Side-chain swaps in a nanobody designed against a DUF3617 family protein

Target, a DUF3617 family protein from Sedimenticola: MLYHLTLTTILLLLSVASHAEGIKLTPGKWQIEVTSSMSMMPQPIIKKLEECITADQLSPAELMKDTGSCKVSDINSSGNKLSWKMICKHHGGEMAGSGQFTSQGSQMNGQMEMAMDLSGQKLTILNKWSGKRMGPCN

Starting nanobody: QVQLVESGGGLVQAGGSLRLSCAASGSNFDSIYFGWYRQAPGKQRDFLAVIKSDGSAYYADSVKGRFTISRDNAKNTAYLQMNSLKVEDTAVYYCAAVFQKYFPMLYWGQGTQVTVSS

A model of the two together, with the target as the first chain:
Amino acid sequence: MLYHLTLTTILLLLSVASHAEGIKLTPGKWQIEVTSSMSMMPQPIIKKLEECITADQLSPAELMKDTGSCKVSDINSSGNKLSWKMICKHHGGEMAGSGQFTSQGSQMNGQMEMAMDLSGQKLTILNKWSGKRMGPCN
Amino acid sequence: QVQLVESGGGLVQAGGSLRLSCAASGSNFDSIYFGWYRQAPGKQRDFLAVIKSDGSAYYADSVKGRFTISRDNAKNTAYLQMNSLKVEDTAVYYCAAVFQKYFPMLYWGQGTQVTVSS
């Protein structure tokens, strides 16, 4: 009786833990284009990246792990869609923003908007990204 | 974490020149953007210039022709050459940078004072 209850409890906990707070991606080699628009700039900045993504699901915390200064809240996930809010702190103040991400496994799109108030002047950054899986990692 | 450190500010006579530097440290990624801003007492922070990682630059009309932004990608450093300085250029000058792999992050330095005397 105790053995069955213990095993069932562990399986139920593992089952609950598998409800990830992320978005599904097909692992592989990805081409990612990031477009950044900033207030007071007439043209966006475009950067193209190639990355090997090894996880099959990404969370907002994983997406922002390299920023070091952002805290994520209000996470909503439905498997193919992800949205969140964030506050990022640095020497010049706080930036507050929100992000959203959609995926169809081998394609992804997303955007993030962040704003900072500088003595009554709003400074904004809008970032858009799109990605396509090109094949397996080498 | 990422730190931006401005240097090169100080006191200068009207008509003179200064060169500001902004050194970035603590990032595993190259900056995609450096910008210079300034804030005079009682005023809002104003945009001056921006330079992208490819070296293309954009200037506010108020400083076009007098100020030149440049960058050294190997040193992750930006510069602002300020010529023909006017008393109205007196302000705290701030460097800003955007670092990006997946999420771009905007960072600010703590500022350097520039004082132009007549």

The target site includes a methionine-rich strand and loop running from Ser36 to Ile45, the charged residues Lys47, Glu51 and Asp66, and a largely nonpolar surface around Met112, Ile125 and Trp129. The nanobody meets it with its CDR loops and part of its framework. Numbering runs sequentially along each chain, without an antibody scheme.

All structures and changes in binding described here are computed predictions, not measurements. Every swap is in the binder. Each variant is built on and compared with the working design, the best so far, and its swaps are dropped unless they are said to carry forward.

Q: Tyr58 in CDR2 rests against target Pro42. What does Tyr58Ser do?

A: Predicted affinity increases, and Ser58 carries forward. The serine makes no steady target contact, but framework residues Tyr37 and Arg45 gain hydrogen bonds to target Met40 and Gln121. Removing the ring may let the framework settle differently.

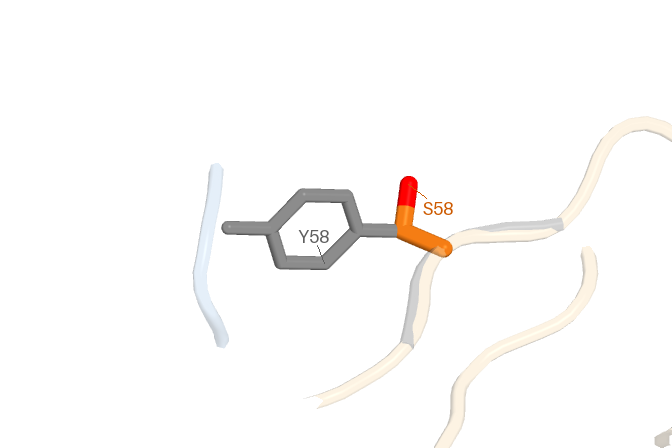
Tyr58Ser, with the old binder laid onto the new pose, the old side chain gray and the new one orange; target residues, blue in close-ups, are too distant to appear. Here and below, any dashes link polar atoms that lie close in one sampled model; a bond that most other predictions lack is treated as absent in the text.

Q: Pro104 in CDR3 touches target Val34 and Ser36, and its backbone hydrogen-bonds to Asn127. How does Pro104Leu fare?

A: It is predicted to be advantageous and joins the working design. In a shifted pose, leucine keeps the backbone bond and lies against target Ser36 and Ile125, while binder Asp30 gains a salt bridge to target Lys47. The longer side chain probably covers more nonpolar surface.

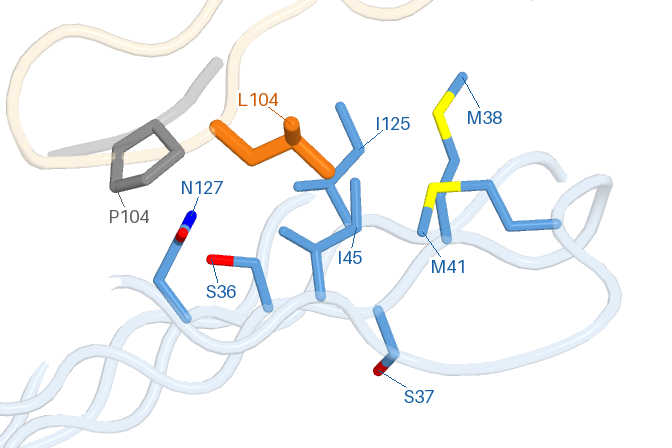
Pro104Leu near target Ser36, Ile125 and Asn127.

Q: Lys101 in CDR3 forms a salt bridge with target Asp66 and a backbone hydrogen bond with Lys47. What follows from Lys101Arg?

A: The swap is predicted to be tolerated, with essentially no change, so lysine stays. Arginine preserves both interactions, suggesting that either positive side chain serves.

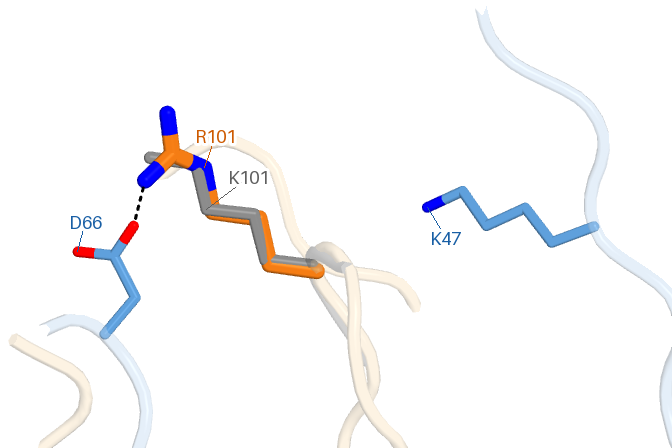
Lys101Arg with target Lys47 and Asp66.

Q: Phe103 in CDR3 sits against target Met112, Asn127 and Trp129. What about Phe103Val?

A: Predicted affinity falls. Valine touches target Thr67 and Met112 but misses the other two partners. The pose shifts, and binder Asp30 loses its salt bridge. With these neighbors, the smaller side chain apparently cannot replace the ring's packing.

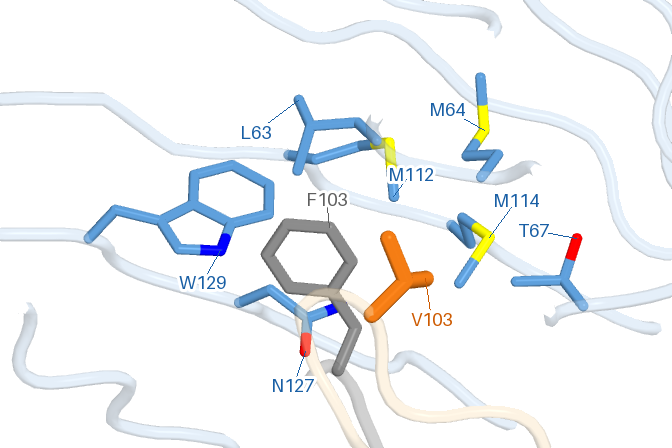
Phe103Val among target Thr67, Met112, Asn127 and Trp129.

Q: Tyr33 in CDR1 contacts target Met41, Lys52 in CDR2 grazes Pro42, and Lys101 pairs with Asp66. Tyr102 in CDR3 lies against target Leu49 and Glu51, hydrogen-bonding to the latter. What do Tyr33Gly, Lys52Ile, Lys101Tyr and Tyr102Gly do together?

A: They are expected to reduce affinity sharply. Ile52 reaches target Met41, but the glycines contribute almost no contact and Tyr101 only brushes target Asp66. Losing two rings and a salt bridge is a plausible cause, though their shares cannot be separated.

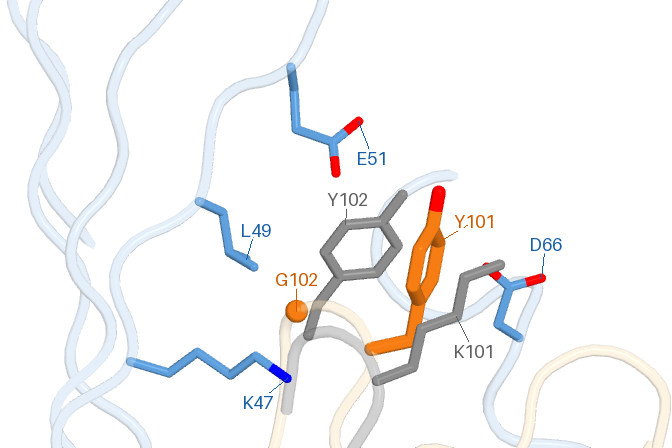
Tyr102Gly and Lys101Tyr near target Lys47, Leu49, Glu51 and Asp66.

Q: Leu106 in CDR3 nestles against target Met95 and Leu123. How does Leu106Tyr compare?

A: Predicted affinity decreases greatly. Tyrosine keeps both partners and adds target Ile125, so the contacts do not explain the loss. A rigid ring with a polar tip may fit this nonpolar patch poorly.

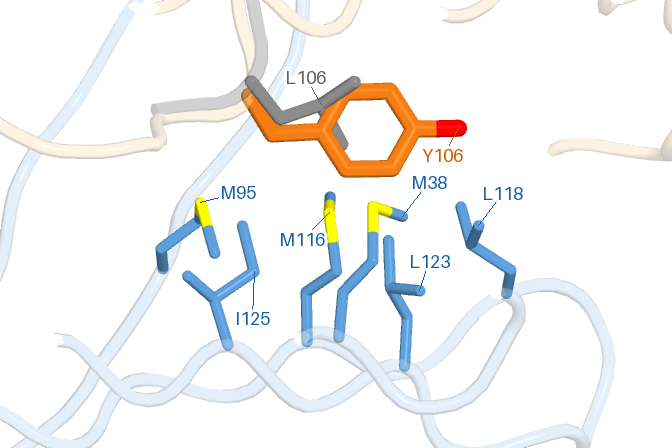
Leu106Tyr among target Met95, Leu123 and Ile125.

Q: Leu104 covers target Ser36 and Ile125 and bonds through its backbone to Asn127. What is the effect of Leu104Ser?

A: The swap is predicted to be damaging. Serine retains the backbone bond and adds a hydrogen bond to target Ser36, but leaves Ile125 as the pose shifts. Nonpolar packing seems to be worth more here than the added bond.

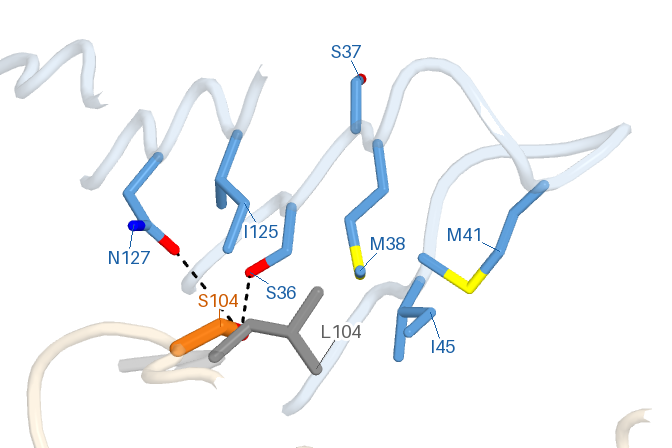
Leu104Ser beside target Ser36, Ile125 and Asn127.

Q: Phe29 in CDR1 has no steady partner. Tyr33 touches target Met41, Tyr102 meets Leu49 and Glu51, and Leu104 meets Ser36 and Ile125. What comes of Phe29Ser, Tyr33Val, Tyr102Phe and Leu104Phe?

A: Predicted affinity falls steeply. Ser29 remains uninvolved, Val33 moves to target Met38, Phe102 to target Ile32 and Leu63, and Phe104 trades target Ile125 for Ile45. The hydrogen bond to target Glu51 and salt bridges to Lys47 and Asp66 disappear. The new packing probably fails to compensate, but no single swap can be blamed.

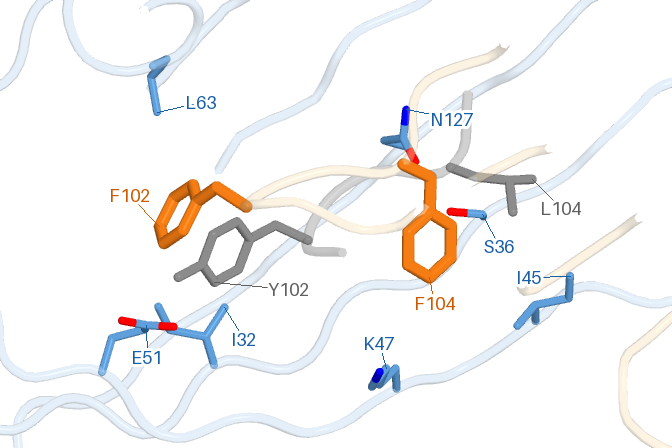
Leu104Phe and Tyr102Phe near target Ile32, Ser36, Ile45, Glu51 and Leu63.

Q: Tyr33 leans on target Met41. What does Tyr33Gly do alone?

A: It is expected to reduce affinity. Glycine has no steady contact, and binder Asp30 and Lys101 lose their bonds to target Lys47. A side chain here may both supply packing and steady the nearby loops.

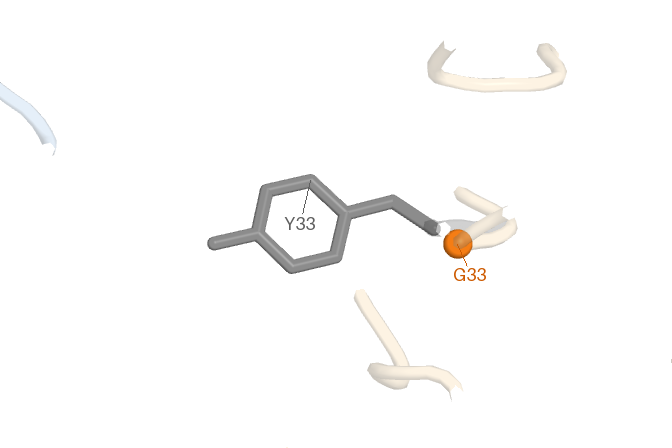
Tyr33Gly, with the old binder laid onto the new pose and no target residue near enough to draw.

Q: Tyr33 contacts target Met41, Gln100 in CDR3 hydrogen-bonds to Ser36 and touches Lys47, and Leu106 meets Met95 and Leu123. How do Tyr33Trp, Gln100Glu and Leu106Glu fare?

A: The combination is predicted to be highly damaging. In a shifted pose, Trp33 meets target Ile45, and Glu100 forms a salt bridge with target Lys47 while losing Ser36. Glu106 lies against target Met38 and Ile125. Placing a charge on that greasy surface is a likely cost, though it is not tested alone.

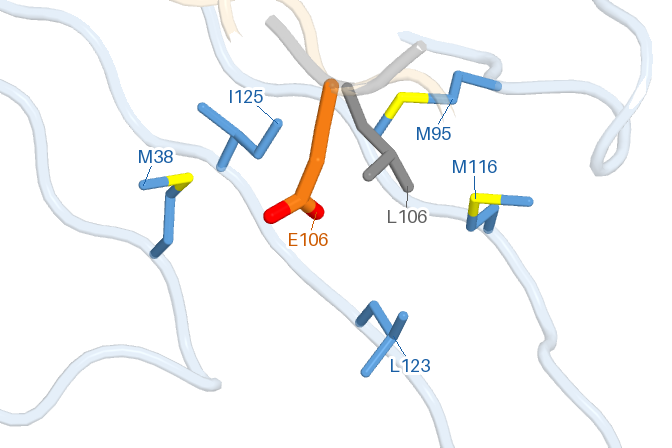
Leu106Glu among target Met38, Met95, Leu123 and Ile125.

Q: Lys101 pairs with target Asp66, Tyr102 bonds to Glu51, Leu106 touches Met95 and Leu123, and Tyr107 rests on His90. What happens with Lys101Tyr, Tyr102Lys, Leu106His and Tyr107Asp?

A: Predicted affinity decreases by a wide margin, and the pose moves. Tyr101 offers target Asp66 a hydrogen bond in place of a salt bridge, Lys102 lies on target Leu63, His106 bonds to target Ser36, and Asp107 scarcely reaches target His90. Together, the swaps probably make CDR3 too polar where the target is nonpolar.

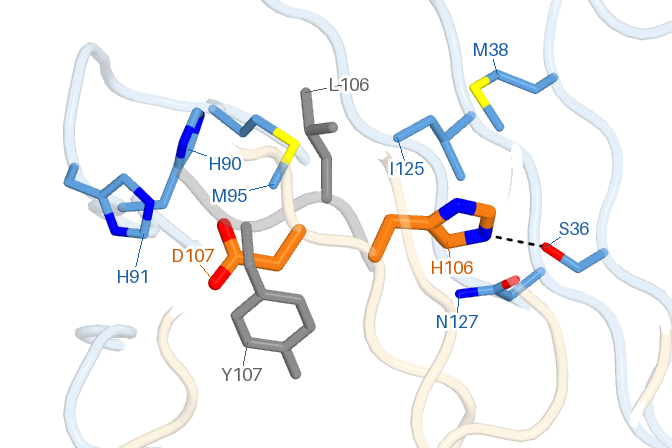
Leu106His and Tyr107Asp near target Ser36, His90, Met95 and Ile125.

Q: Lys101 engages target Lys47 and Asp66, Phe103 touches Met112, Asn127 and Trp129, and Leu106 touches Met95 and Leu123. What do Lys101Arg, Phe103Val and Leu106Val do as a set?

A: Predicted affinity rises, and all three carry forward. The pose shifts, with Arg101 bridging both target Glu51 and Asp66. Val103 keeps target Met112, while Val106 meets target Met38 and bonds through its backbone to His90. Singly, Lys101Arg is predicted to be neutral and Phe103Val damaging, so the gain may come from Val106 or from the swaps letting the loop reseat together.

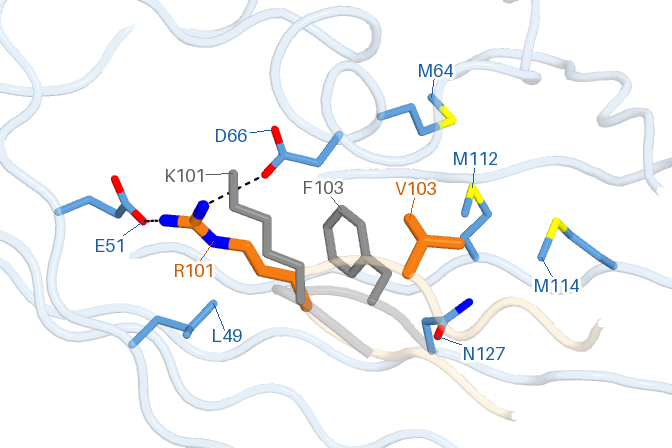
Phe103Val and Lys101Arg near target Leu49, Glu51, Asp66 and Met112.

Q: Ser31 in CDR1 now hydrogen-bonds to target Lys47. Tyr102 touches target Leu49, Glu51 and Leu63, with hydrogen bonds to Glu51 and Trp129. Val106 meets target Met38, and Tyr107 grazes Thr67 and His90. What about Ser31Thr, Tyr102Leu, Val106Thr and Tyr107Ser?

A: A large fall in affinity is predicted. The pose changes, Thr31 and Ser107 have no steady partners, and Leu102 and Thr106 only skim the target. Contact thins at every swapped position, so the loss may be shared.

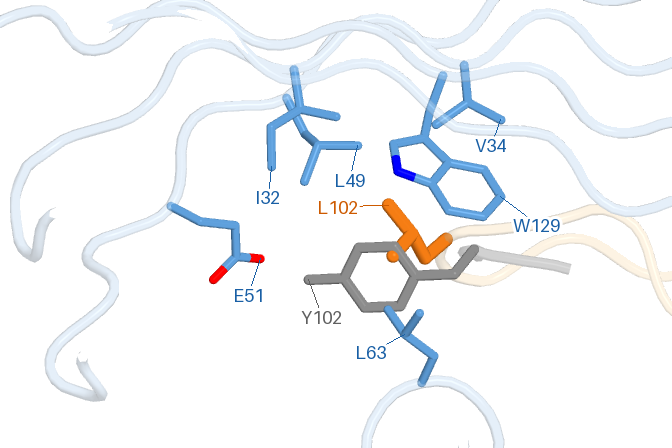
Tyr102Leu near target Ile32, Leu49, Glu51, Leu63 and Trp129.

Q: Tyr102 spans target Leu49, Glu51 and Leu63, Leu104 covers Ser36 and Ile125, and Met105 touches Thr67. How do Tyr102Leu, Leu104Ala and Met105His compare?

A: They are expected to reduce affinity greatly. His105 adds target Met114, but Leu102 retains only target Leu63, and Ala104 only its backbone bond to target Asn127. Lost packing at the two smaller side chains probably outweighs the added contact.

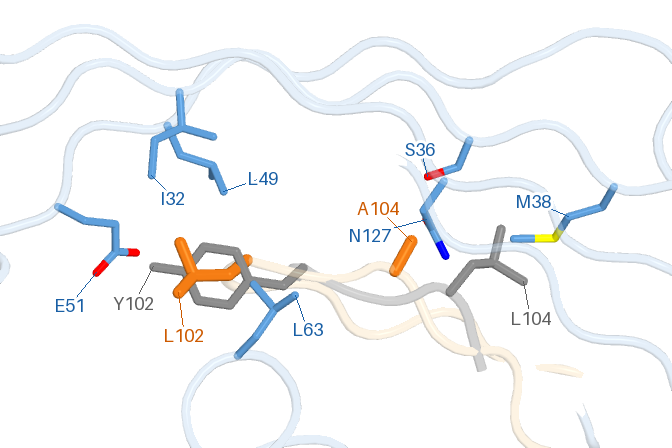
Tyr102Leu and Leu104Ala near target Ser36, Leu49, Glu51, Leu63 and Asn127.

Q: Arg101 bridges target Glu51 and Asp66, Val106 contacts Met38 and His90, and Tyr107 brushes Thr67 and His90. What follows from Arg101Ser, Val106Gly and Tyr107Ser?

A: The set is predicted to be very damaging. In an altered pose, Ser101 makes a backbone bond to target Lys47 but neither salt bridge, while Gly106 and Ser107 make only glancing contacts. Lost charge pairing and a looser loop could both contribute.

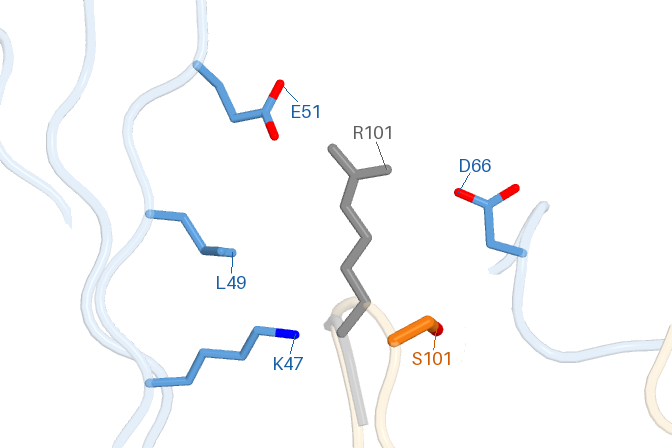
Arg101Ser near target Lys47, Leu49, Glu51 and Asp66.

Q: Tyr102 lies across target Leu49, Glu51 and Leu63 and bonds to Glu51 and Trp129. What does Tyr102Asp do?

A: Predicted affinity falls sharply, and the variant cannot be placed reliably on the target, so its contacts are uncertain. Aspartate would remove the ring and bring negative charge near target Glu51 and Asp66, a plausible mismatch.

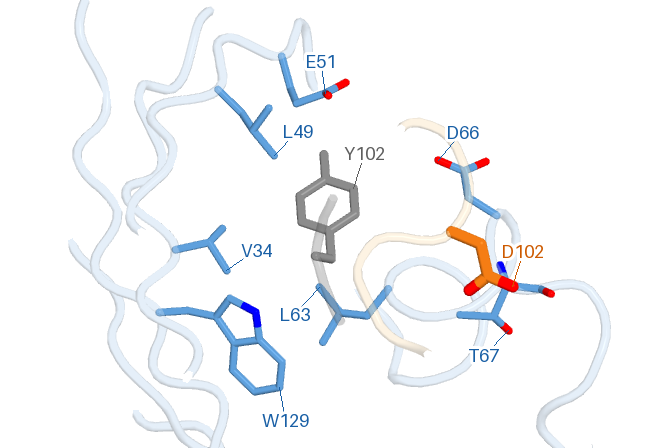
Tyr102Asp laid onto the working design's pose, near target Leu49, Glu51, Leu63, Asp66 and Trp129.

Q: Tyr33 now rests on target Ile45, Lys52 and Ser58 graze Gln43, and Val98 in CDR3 grazes Ile45. What comes of Tyr33His, Lys52Leu, Ser58Arg and Val98Ile?

A: These swaps are expected to enhance affinity, and all carry forward. His33 and Leu52 both lie against target Ile45, Arg58 hydrogen-bonds to the backbone of target Gln43 and Pro44, and Ile98 makes only light contact. Tyr102 loses its hydrogen bond to target Glu51. A closer grip by CDR2 may explain the gain, although no swap is isolated.

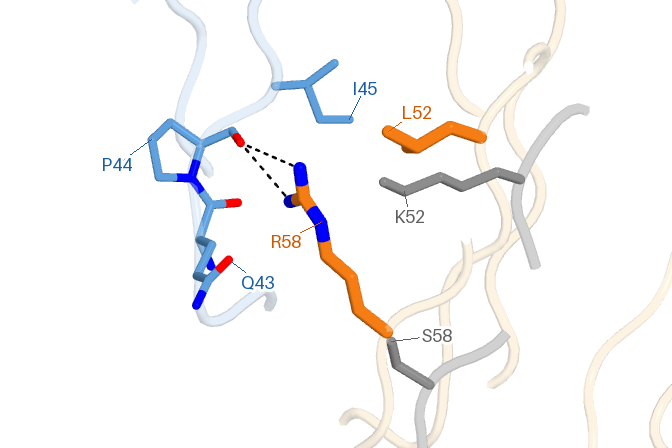
Ser58Arg and Lys52Leu beside target Gln43, Pro44 and Ile45.

That variant is the best overall, with a confidently modelled interface and much higher predicted affinity than the start. It carries Tyr33His, Lys52Leu, Tyr58Arg, Val98Ile, Lys101Arg, Phe103Val, Pro104Leu and Leu106Val.

Final nanobody: QVQLVESGGGLVQAGGSLRLSCAASGSNFDSIHFGWYRQAPGKQRDFLAVILSDGSARYADSVKGRFTISRDNAKNTAYLQMNSLKVEDTAVYYCAAIFQRYVLMVYWGQGTQVTVSS

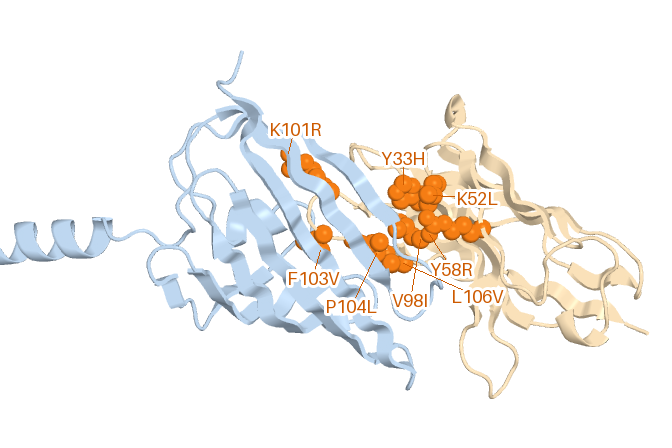
The whole final complex, target pale blue and binder pale orange, with side chains that differ from the start as orange spheres.

The predictions favor an interface carried by CDR3. Binder Gln100 hydrogen-bonds along the target strands, and position 101 suits a positive side chain facing target Glu51 and Asp66. Position 102 favors tyrosine, probably for its broad packing, since its side-chain hydrogen bond is absent in the best design. Position 104 suits leucine against target Ile125, and 106 a modest aliphatic side chain. Valine at 103 is favored only alongside Arg101 and Val106.

Around target Met40 to Ile45, the predictions favor a ring at binder position 33 and, as part of a combination, Leu52 and Arg58, with framework Tyr37, Arg45 and Trp108 adding contact. They disfavor glycine at 33, aspartate at 102, serine at 104 and tyrosine at 106. Combinations that remove the positive charge at 101 or make 106 polar also fare poorly in the predictions.